The target is the adaptor protein ClpS core domain-containing protein from Mesangiospermae.

Target sequence: MAMPIAGLGKGGGVLDKPVIEKTTPGRESEFDLRKSRKLSPPFRVMLHNDNYNKREYVVQVLMKVIPGMTLDNAVNIMQEAHYNGLSMVIVCGQSDAEEHCTQLRGNGLLSTIEPASGGC

Starting minibinder, 90 residues: PLSEEEKRETAILAIALFRLMDLDEVSEEDKMRAYQLIMKYAPILHEALIATFGELGSPEFSREVDEAVKNMSLEEIDEKLEEYRKIYNQ

Modelled complex:
Amino acid sequence: MAMPIAGLGKGGGVLDKPVIEKTTPGRESEFDLRKSRKLSPPFRVMLHNDNYNKREYVVQVLMKVIPGMTLDNAVNIMQEAHYNGLSMVIVCGQSDAEEHCTQLRGNGLLSTIEPASGGC
Amino acid sequence: PLSEEEKRETAILAIALFRLMDLDEVSEEDKMRAYQLIMKYAPILHEALIATFGELGSPEFSREVDEAVKNMSLEEIDEKLEEYRKIYNQ
């Protein structure tokens, strides 16, 4: 809420662009595009750093929960989360992403999902 | 392919490498070498860890990991994993 609107305040006095162009009302708010994105948009499953779980446990959970996860990928995901605070685990459909996130969190890991439609 | 006992021994060494990466008393140089060994042997470590998932928390398994961490150098772990990699590739 406050983040999107509060950010515009810093932009200064160019009211004609920040208000309308930032929201692009009417064009992409059409039900067809939004419904299509909600029904099947790709989501990123993210792993956050935590200081509680041992490295081998994080890797084991990734290999157990995520289909097709190899040891080398799991180790790199774990290391990236450790050093950068956050790592991307997998990109998949919303249902699968929610299920994977639930499984990761159920095993004690810190995981979230986010839409992947805005990029790679 | 590795026998079931060879997979178990490989899994013990894999977990030992992960523990070396976590221990504060291990130098940053040795932690990096442990990571490099994990990446070097990743295919056989993967197979071994999958095969032994049911054991990985057991007290017996944990004692064997502790003995490896205490008693084996990174060079010895490398040599043993190389032996198993050769068997795996046959």

The structures and binding effects described here are a model's predictions, presumably reasonable, and none has been measured.

## Variant 1: positions 45 and 53

Two mutations in the binder's second helix change leucine 45 to methionine and phenylalanine 53 to methionine. Leu45 rests on the target's Leu71, and Phe53 on its Gln60, Met63 and Lys64. The variant ranks higher than the starting design and becomes the current lead. Met45 keeps the Leu71 contact, Met53 only grazes Gln60, and the binder's Met21 gains a backbone hydrogen bond to the target's Arg55. Flexible methionines may let the helices settle better, though neither mutation can be credited separately.

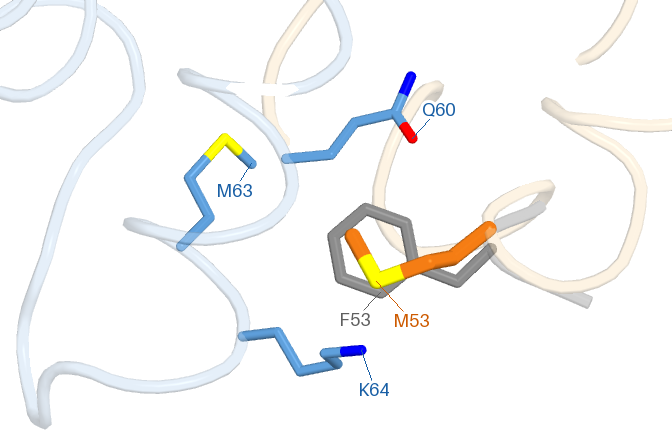
Phenylalanine 53 to methionine near Gln60, Met63 and Lys64, with the old side chain gray, the new one orange and target residues blue. Here and below, any dashes link polar atoms that lie close in one sampled model; the text counts only contacts that most of the models share.

## Variant 2: position 18

In the first helix, phenylalanine 18 to leucine replaces a ring lying against the target's Glu56, Val59, Val75 and Met78. The result is a predicted gain, and this variant takes over as the current lead. Leu18 touches just Glu56 and Val59, while the binder's Ile38 now reaches the target's Leu71. The smaller hydrophobic side chain may allow a closer fit nearby.

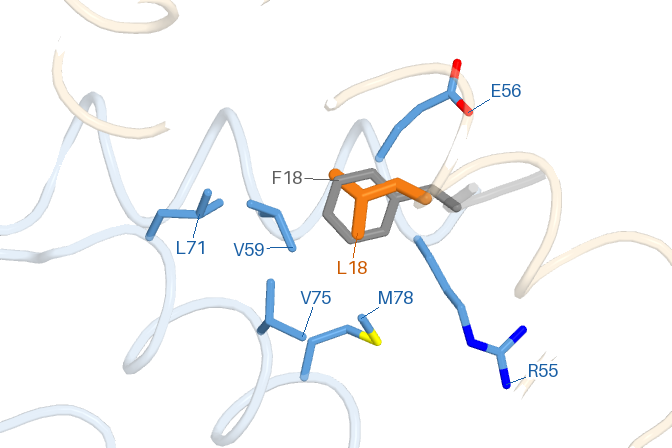
Phenylalanine 18 to leucine, with the target's Glu56, Val59, Val75 and Met78.

## Variant 3: positions 18 and 39

Leucine 18 to asparagine is paired with methionine 39 to tyrosine. Leu18 meets the target's Glu56 and Val59, and Met39, in the second helix, its Asp72 and Val75. The pair ranks far lower and is discarded. The model cannot place this binder reliably, so its contacts are unknown. A polar amide beside Val59 or a bulky ring beside Val75 could be responsible.

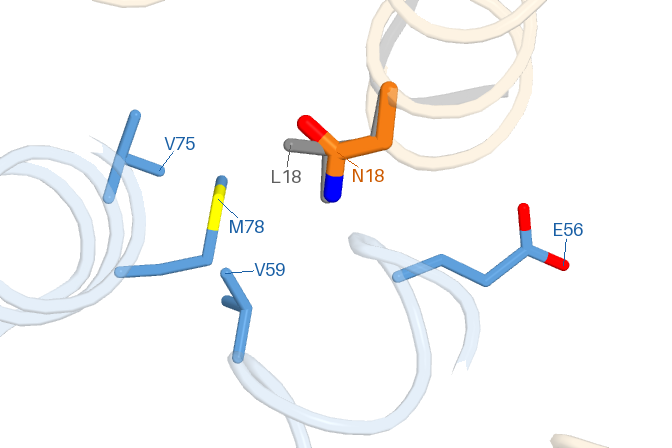
Leucine 18 to asparagine, overlaid on the earlier pose near the target's Glu56, Val59, Val75 and Met78.

## Variant 4: positions 21 and 38

Methionine 21 to aspartate alters a first-helix contact with the target's Gln79, and isoleucine 38 to phenylalanine a second-helix contact with its Leu71. The predicted loss is large, and the current lead stands. No dependable binding arrangement emerges. Aspartate may be costly to shield from water, or phenylalanine may crowd Leu71.

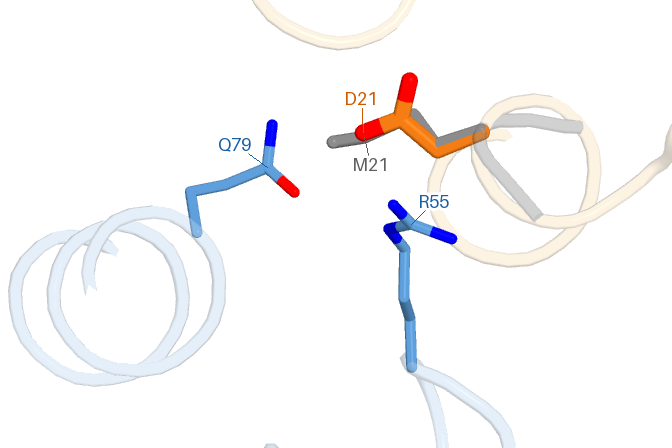
Methionine 21 to aspartate, overlaid on the earlier pose beside the target's Arg55 and Gln79.

## Variant 5: positions 18 and 45

Here the mutations are leucine 18 to tyrosine, by the target's Glu56 and Val59, and methionine 45 to isoleucine, by its Leu71. Together they are predicted to diminish binding sharply, and neither is kept. The binder's placement is again uncertain. Crowding by tyrosine would agree with the earlier preference for leucine over phenylalanine, but the branched isoleucine may also fit poorly.

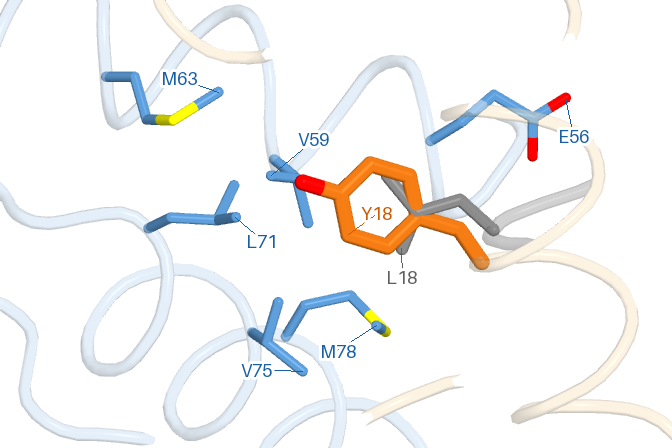
Leucine 18 to tyrosine, with target residues including Glu56, Val59, Val75 and Met78.

## Variant 6: positions 45 and 49

This variant combines methionine 45 to glutamine with leucine 49 to phenylalanine. Both original residues touch the target's Leu71, and Leu49 also meets its Met63. The combination ranks far below the current lead. Gln45 hardly reaches Leu71, Phe49 retains both partners, and the binder's His46 loses Met63. Added polarity, added bulk or both probably disturb this hydrophobic cluster.

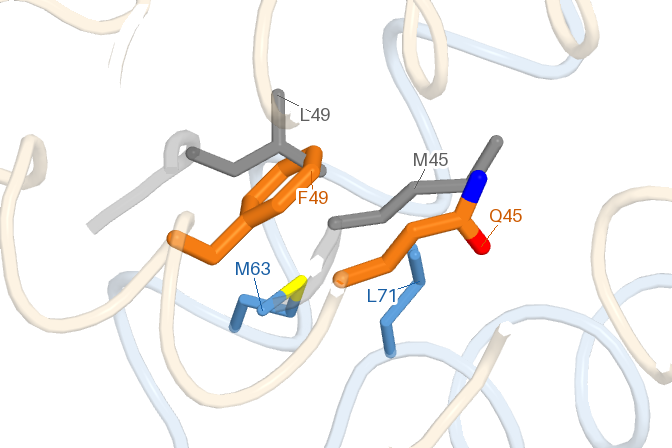
Leucine 49 to phenylalanine and methionine 45 to glutamine, beside the target's Met63 and Leu71.

## Variant 7: position 50

Isoleucine 50 to leucine reshapes a second-helix side chain that leans on the target's Met63. The ranking is essentially unchanged, and the current lead keeps Ile50. Leucine makes the same contact, suggesting that either branching pattern suits this spot.

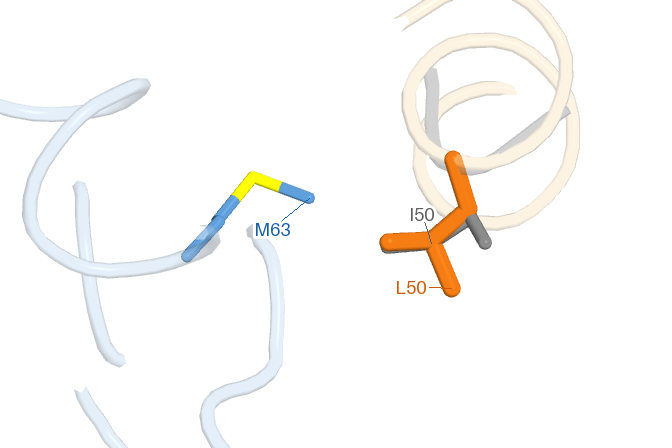
Isoleucine 50 to leucine, next to the target's Met63.

## Variant 8: position 19

Arginine 19 to tyrosine replaces a first-helix residue that forms a salt bridge with the target's Glu56. A large predicted loss follows, so arginine stays. Tyr19 lies against Glu56 but cannot pair with its charge, and the binder's Asp22 loses its hydrogen bond to the backbone of the target's Arg55. The salt bridge probably helps hold this stretch of helix in position.

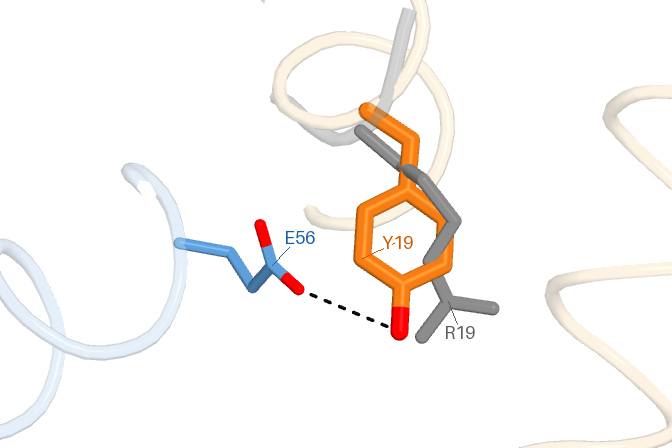
Arginine 19 to tyrosine, beside the target's Glu56.

## Variant 9: positions 18 and 49

Leucine 18 to valine and leucine 49 to valine shorten the side chains facing the target's Glu56 and Val59, and its Met63 and Leu71, respectively. The variant ranks much lower and is set aside. Val18 trades Val59 for Arg55. The binder's Val49 and His46 both lose Leu71, although its Met53 picks up Met63. Valine seems too short at one or both sites, and it also favors helices less than leucine does.

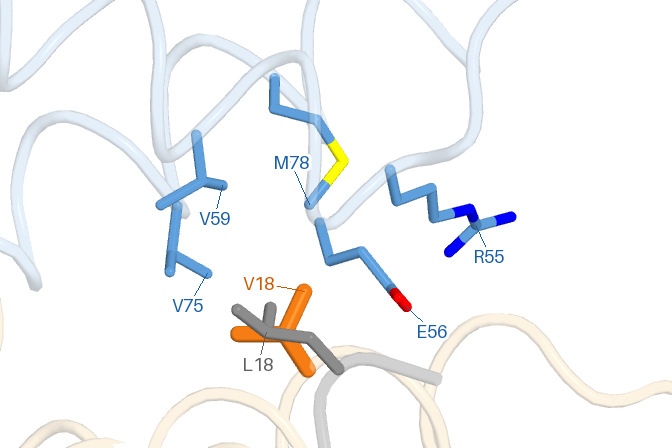
Leucine 18 to valine, with the target's Arg55, Glu56 and Val59.

## Variant 10: position 35

Tyrosine 35 to threonine removes a second-helix ring that covers the target's Val75 and hydrogen-bonds to its Asn76. This is predicted to diminish binding, and Tyr35 is retained. Thr35 hydrogen-bonds to the target's Gln79 instead, while the binder's Met21 loses touch with that residue. The new bond apparently cannot make up for the lost packing.

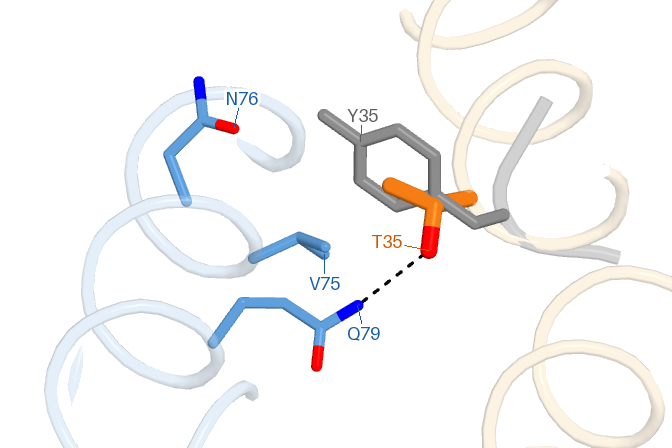
Tyrosine 35 to threonine, near the target's Val75, Asn76 and Gln79.

## Variant 11: positions 18 and 45

Leucine 18 to phenylalanine restores the starting residue by the target's Glu56 and Val59, while methionine 45 to alanine trims a contact with its Leu71. The current lead ranks higher and remains in place. Phe18 reaches Arg55, Val75 and Met78 as well, but Ala45 only brushes Leu71 and the binder's Ile38 loses it. As in variant 2, the ring appears to come at the expense of packing around Leu71, and alanine may add to the cost.

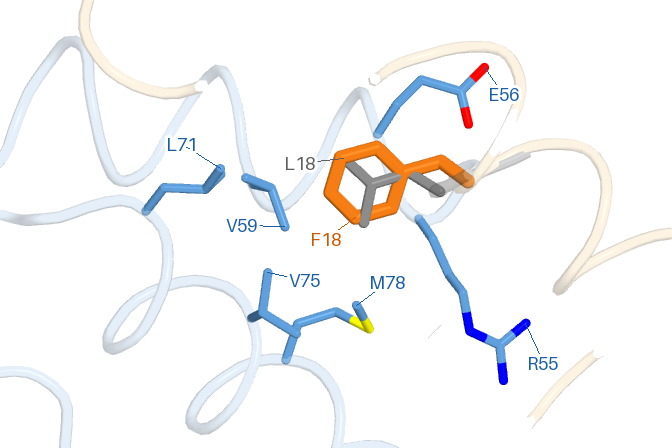
Leucine 18 to phenylalanine, with the target's Arg55, Glu56, Val59, Leu71, Val75 and Met78.

## Variant 12: positions 38 and 39

Isoleucine 38 to valine, against the target's Leu71, accompanies methionine 39 to histidine, against its Asp72 and Val75. The outcome is a predicted loss, and both mutations are dropped. Val38 still touches Leu71, but the binder's His46 no longer packs there. His39 hydrogen-bonds to Asp72 and Asn76 while giving up Val75. These polar bonds may be a poor exchange for hydrophobic contact, though the shorter valine could also contribute.

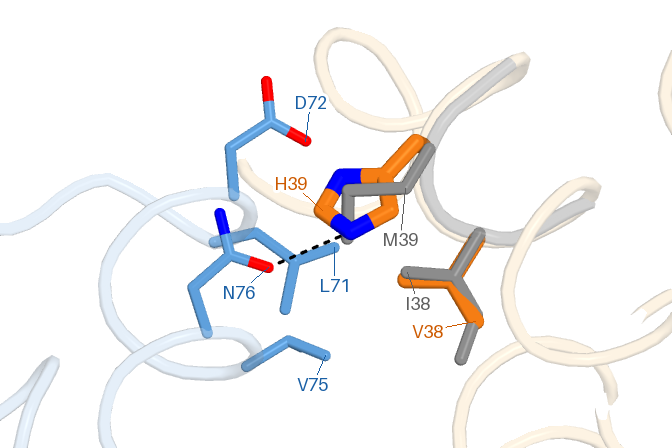
Methionine 39 to histidine and isoleucine 38 to valine, near the target's Leu71, Asp72, Val75 and Asn76.

## Variant 13: position 35

Tyrosine 35 to phenylalanine removes the hydroxyl from the side chain that meets the target's Val75 and Asn76. The variant ranks about level with the current lead, which is retained. Phe35 loses the Asn76 hydrogen bond but lies against Val75 and Gln79. Read alongside the threonine result, this suggests that the ring matters more than the hydroxyl.

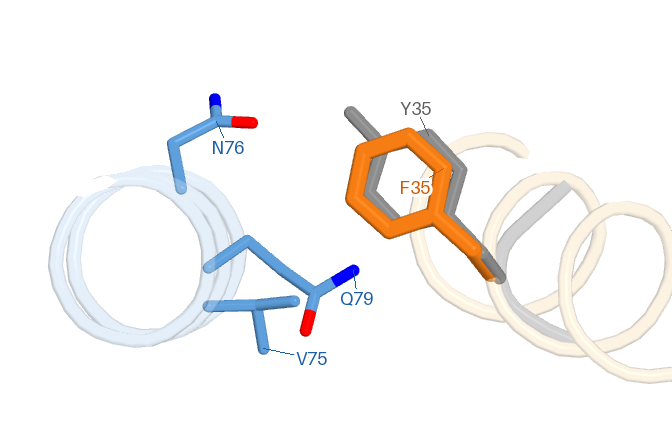
Tyrosine 35 to phenylalanine, near the target's Val75, Asn76 and Gln79.

## Variant 14: positions 52 and 68

Threonine 52 to asparagine falls in the second helix and alanine 68 to valine in the third. Neither original residue touches the target consistently. The pair is predicted to boost binding and is carried forward as the current lead. The new residues also lack lasting target contacts, so the interface does not explain the gain. An effect on the binder's own fold is possible.

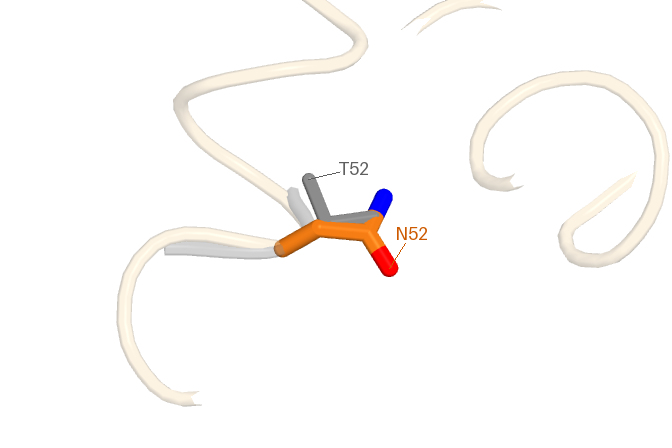
Threonine 52 to asparagine, with no target residue close enough to be drawn.

## Variant 15: positions 22 and 35

Aspartate 22 to asparagine is combined with tyrosine 35 to valine. Asp22, in the first helix, touches the target's Lys54 and Arg55, forming a salt bridge and a backbone hydrogen bond with the latter, and sits near the like-charged Glu56. Tyr35 meets the target's Val75 and Asn76. The variant ranks far lower and is not adopted. Asn22 keeps the packing and hydrogen bond but not the salt bridge, and Val35 scarcely reaches Val75 and Gln79. The binder's Ala42 gains contact with Asp72, while its His46 stops packing against Leu71. Losing the ring probably hurts, as it does with threonine, and losing the charge may compound this.

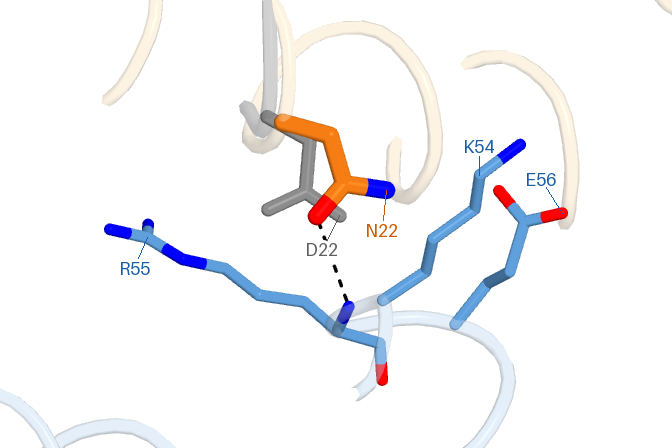
Aspartate 22 to asparagine, beside the target's Lys54, Arg55 and Glu56.

## Variant 16: positions 18 and 19

Leucine 18 to tyrosine and arginine 19 to asparagine change neighbors that engage the target's Glu56, with Leu18 also touching Val59. Predicted binding falls steeply, leaving the current lead unchanged. The model finds no trustworthy placement. An oversized residue at 18 and a missing charge at 19 are both plausible causes, consistent with the earlier variants.

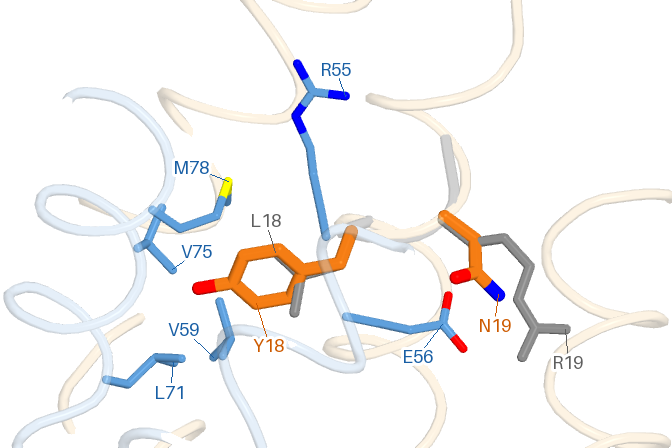
Leucine 18 to tyrosine and arginine 19 to asparagine, overlaid on the earlier pose near the target's Arg55, Glu56 and Val59.

## The final design and the target's preferences

Variant 14 is the best overall, ranking far above the start with a confidently predicted interface. It carries Leu18, Met45, Asn52, Met53 and Val68.

Final sequence: PLSEEEKRETAILAIALLRLMDLDEVSEEDKMRAYQLIMKYAPIMHEALIANMGELGSPEFSREVDEVVKNMSLEEIDEKLEEYRKIYNQ

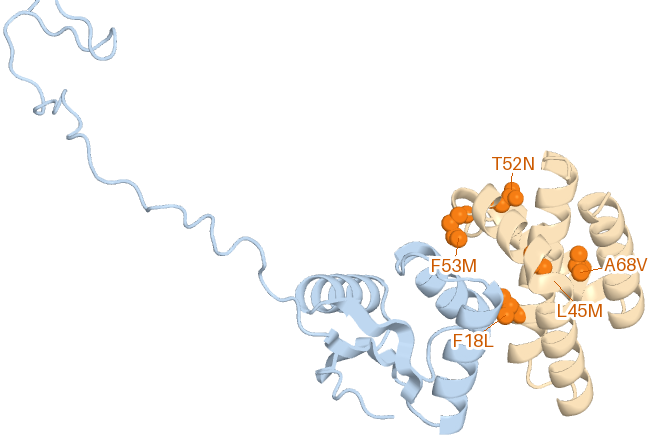
The final complex, with the target pale blue, the binder pale orange and the side chains that differ from the start as orange spheres.

The predictions favor closely fitted hydrophobic side chains over the target's Val59, Met63, Leu71 and Val75. In the binder, leucine is the best residue tried at 18, an aromatic ring suits 35, and either isoleucine or leucine serves at 50. Ile38, Met45, His46 and Leu49 gather around the target's Leu71, with His46 hydrogen-bonding to its backbone, while Met39 covers its Val75. Several lower-ranked variants thin the packing around Leu71.

At the charged edge, the predictions favor the binder's Arg19 opposite the target's Glu56. The binder's Asp22 and Met21, both beside the target's Arg55, also seem worth keeping, although the evidence for them, as for positions 38, 39, 45 and 49, comes only from paired mutations.

The changes to avoid, on these predictions, are a ring at 18, a small residue at 35, loss of the positive charge at 19, and probably the exchange of hydrophobic packing for polar groups, even where they form new hydrogen bonds.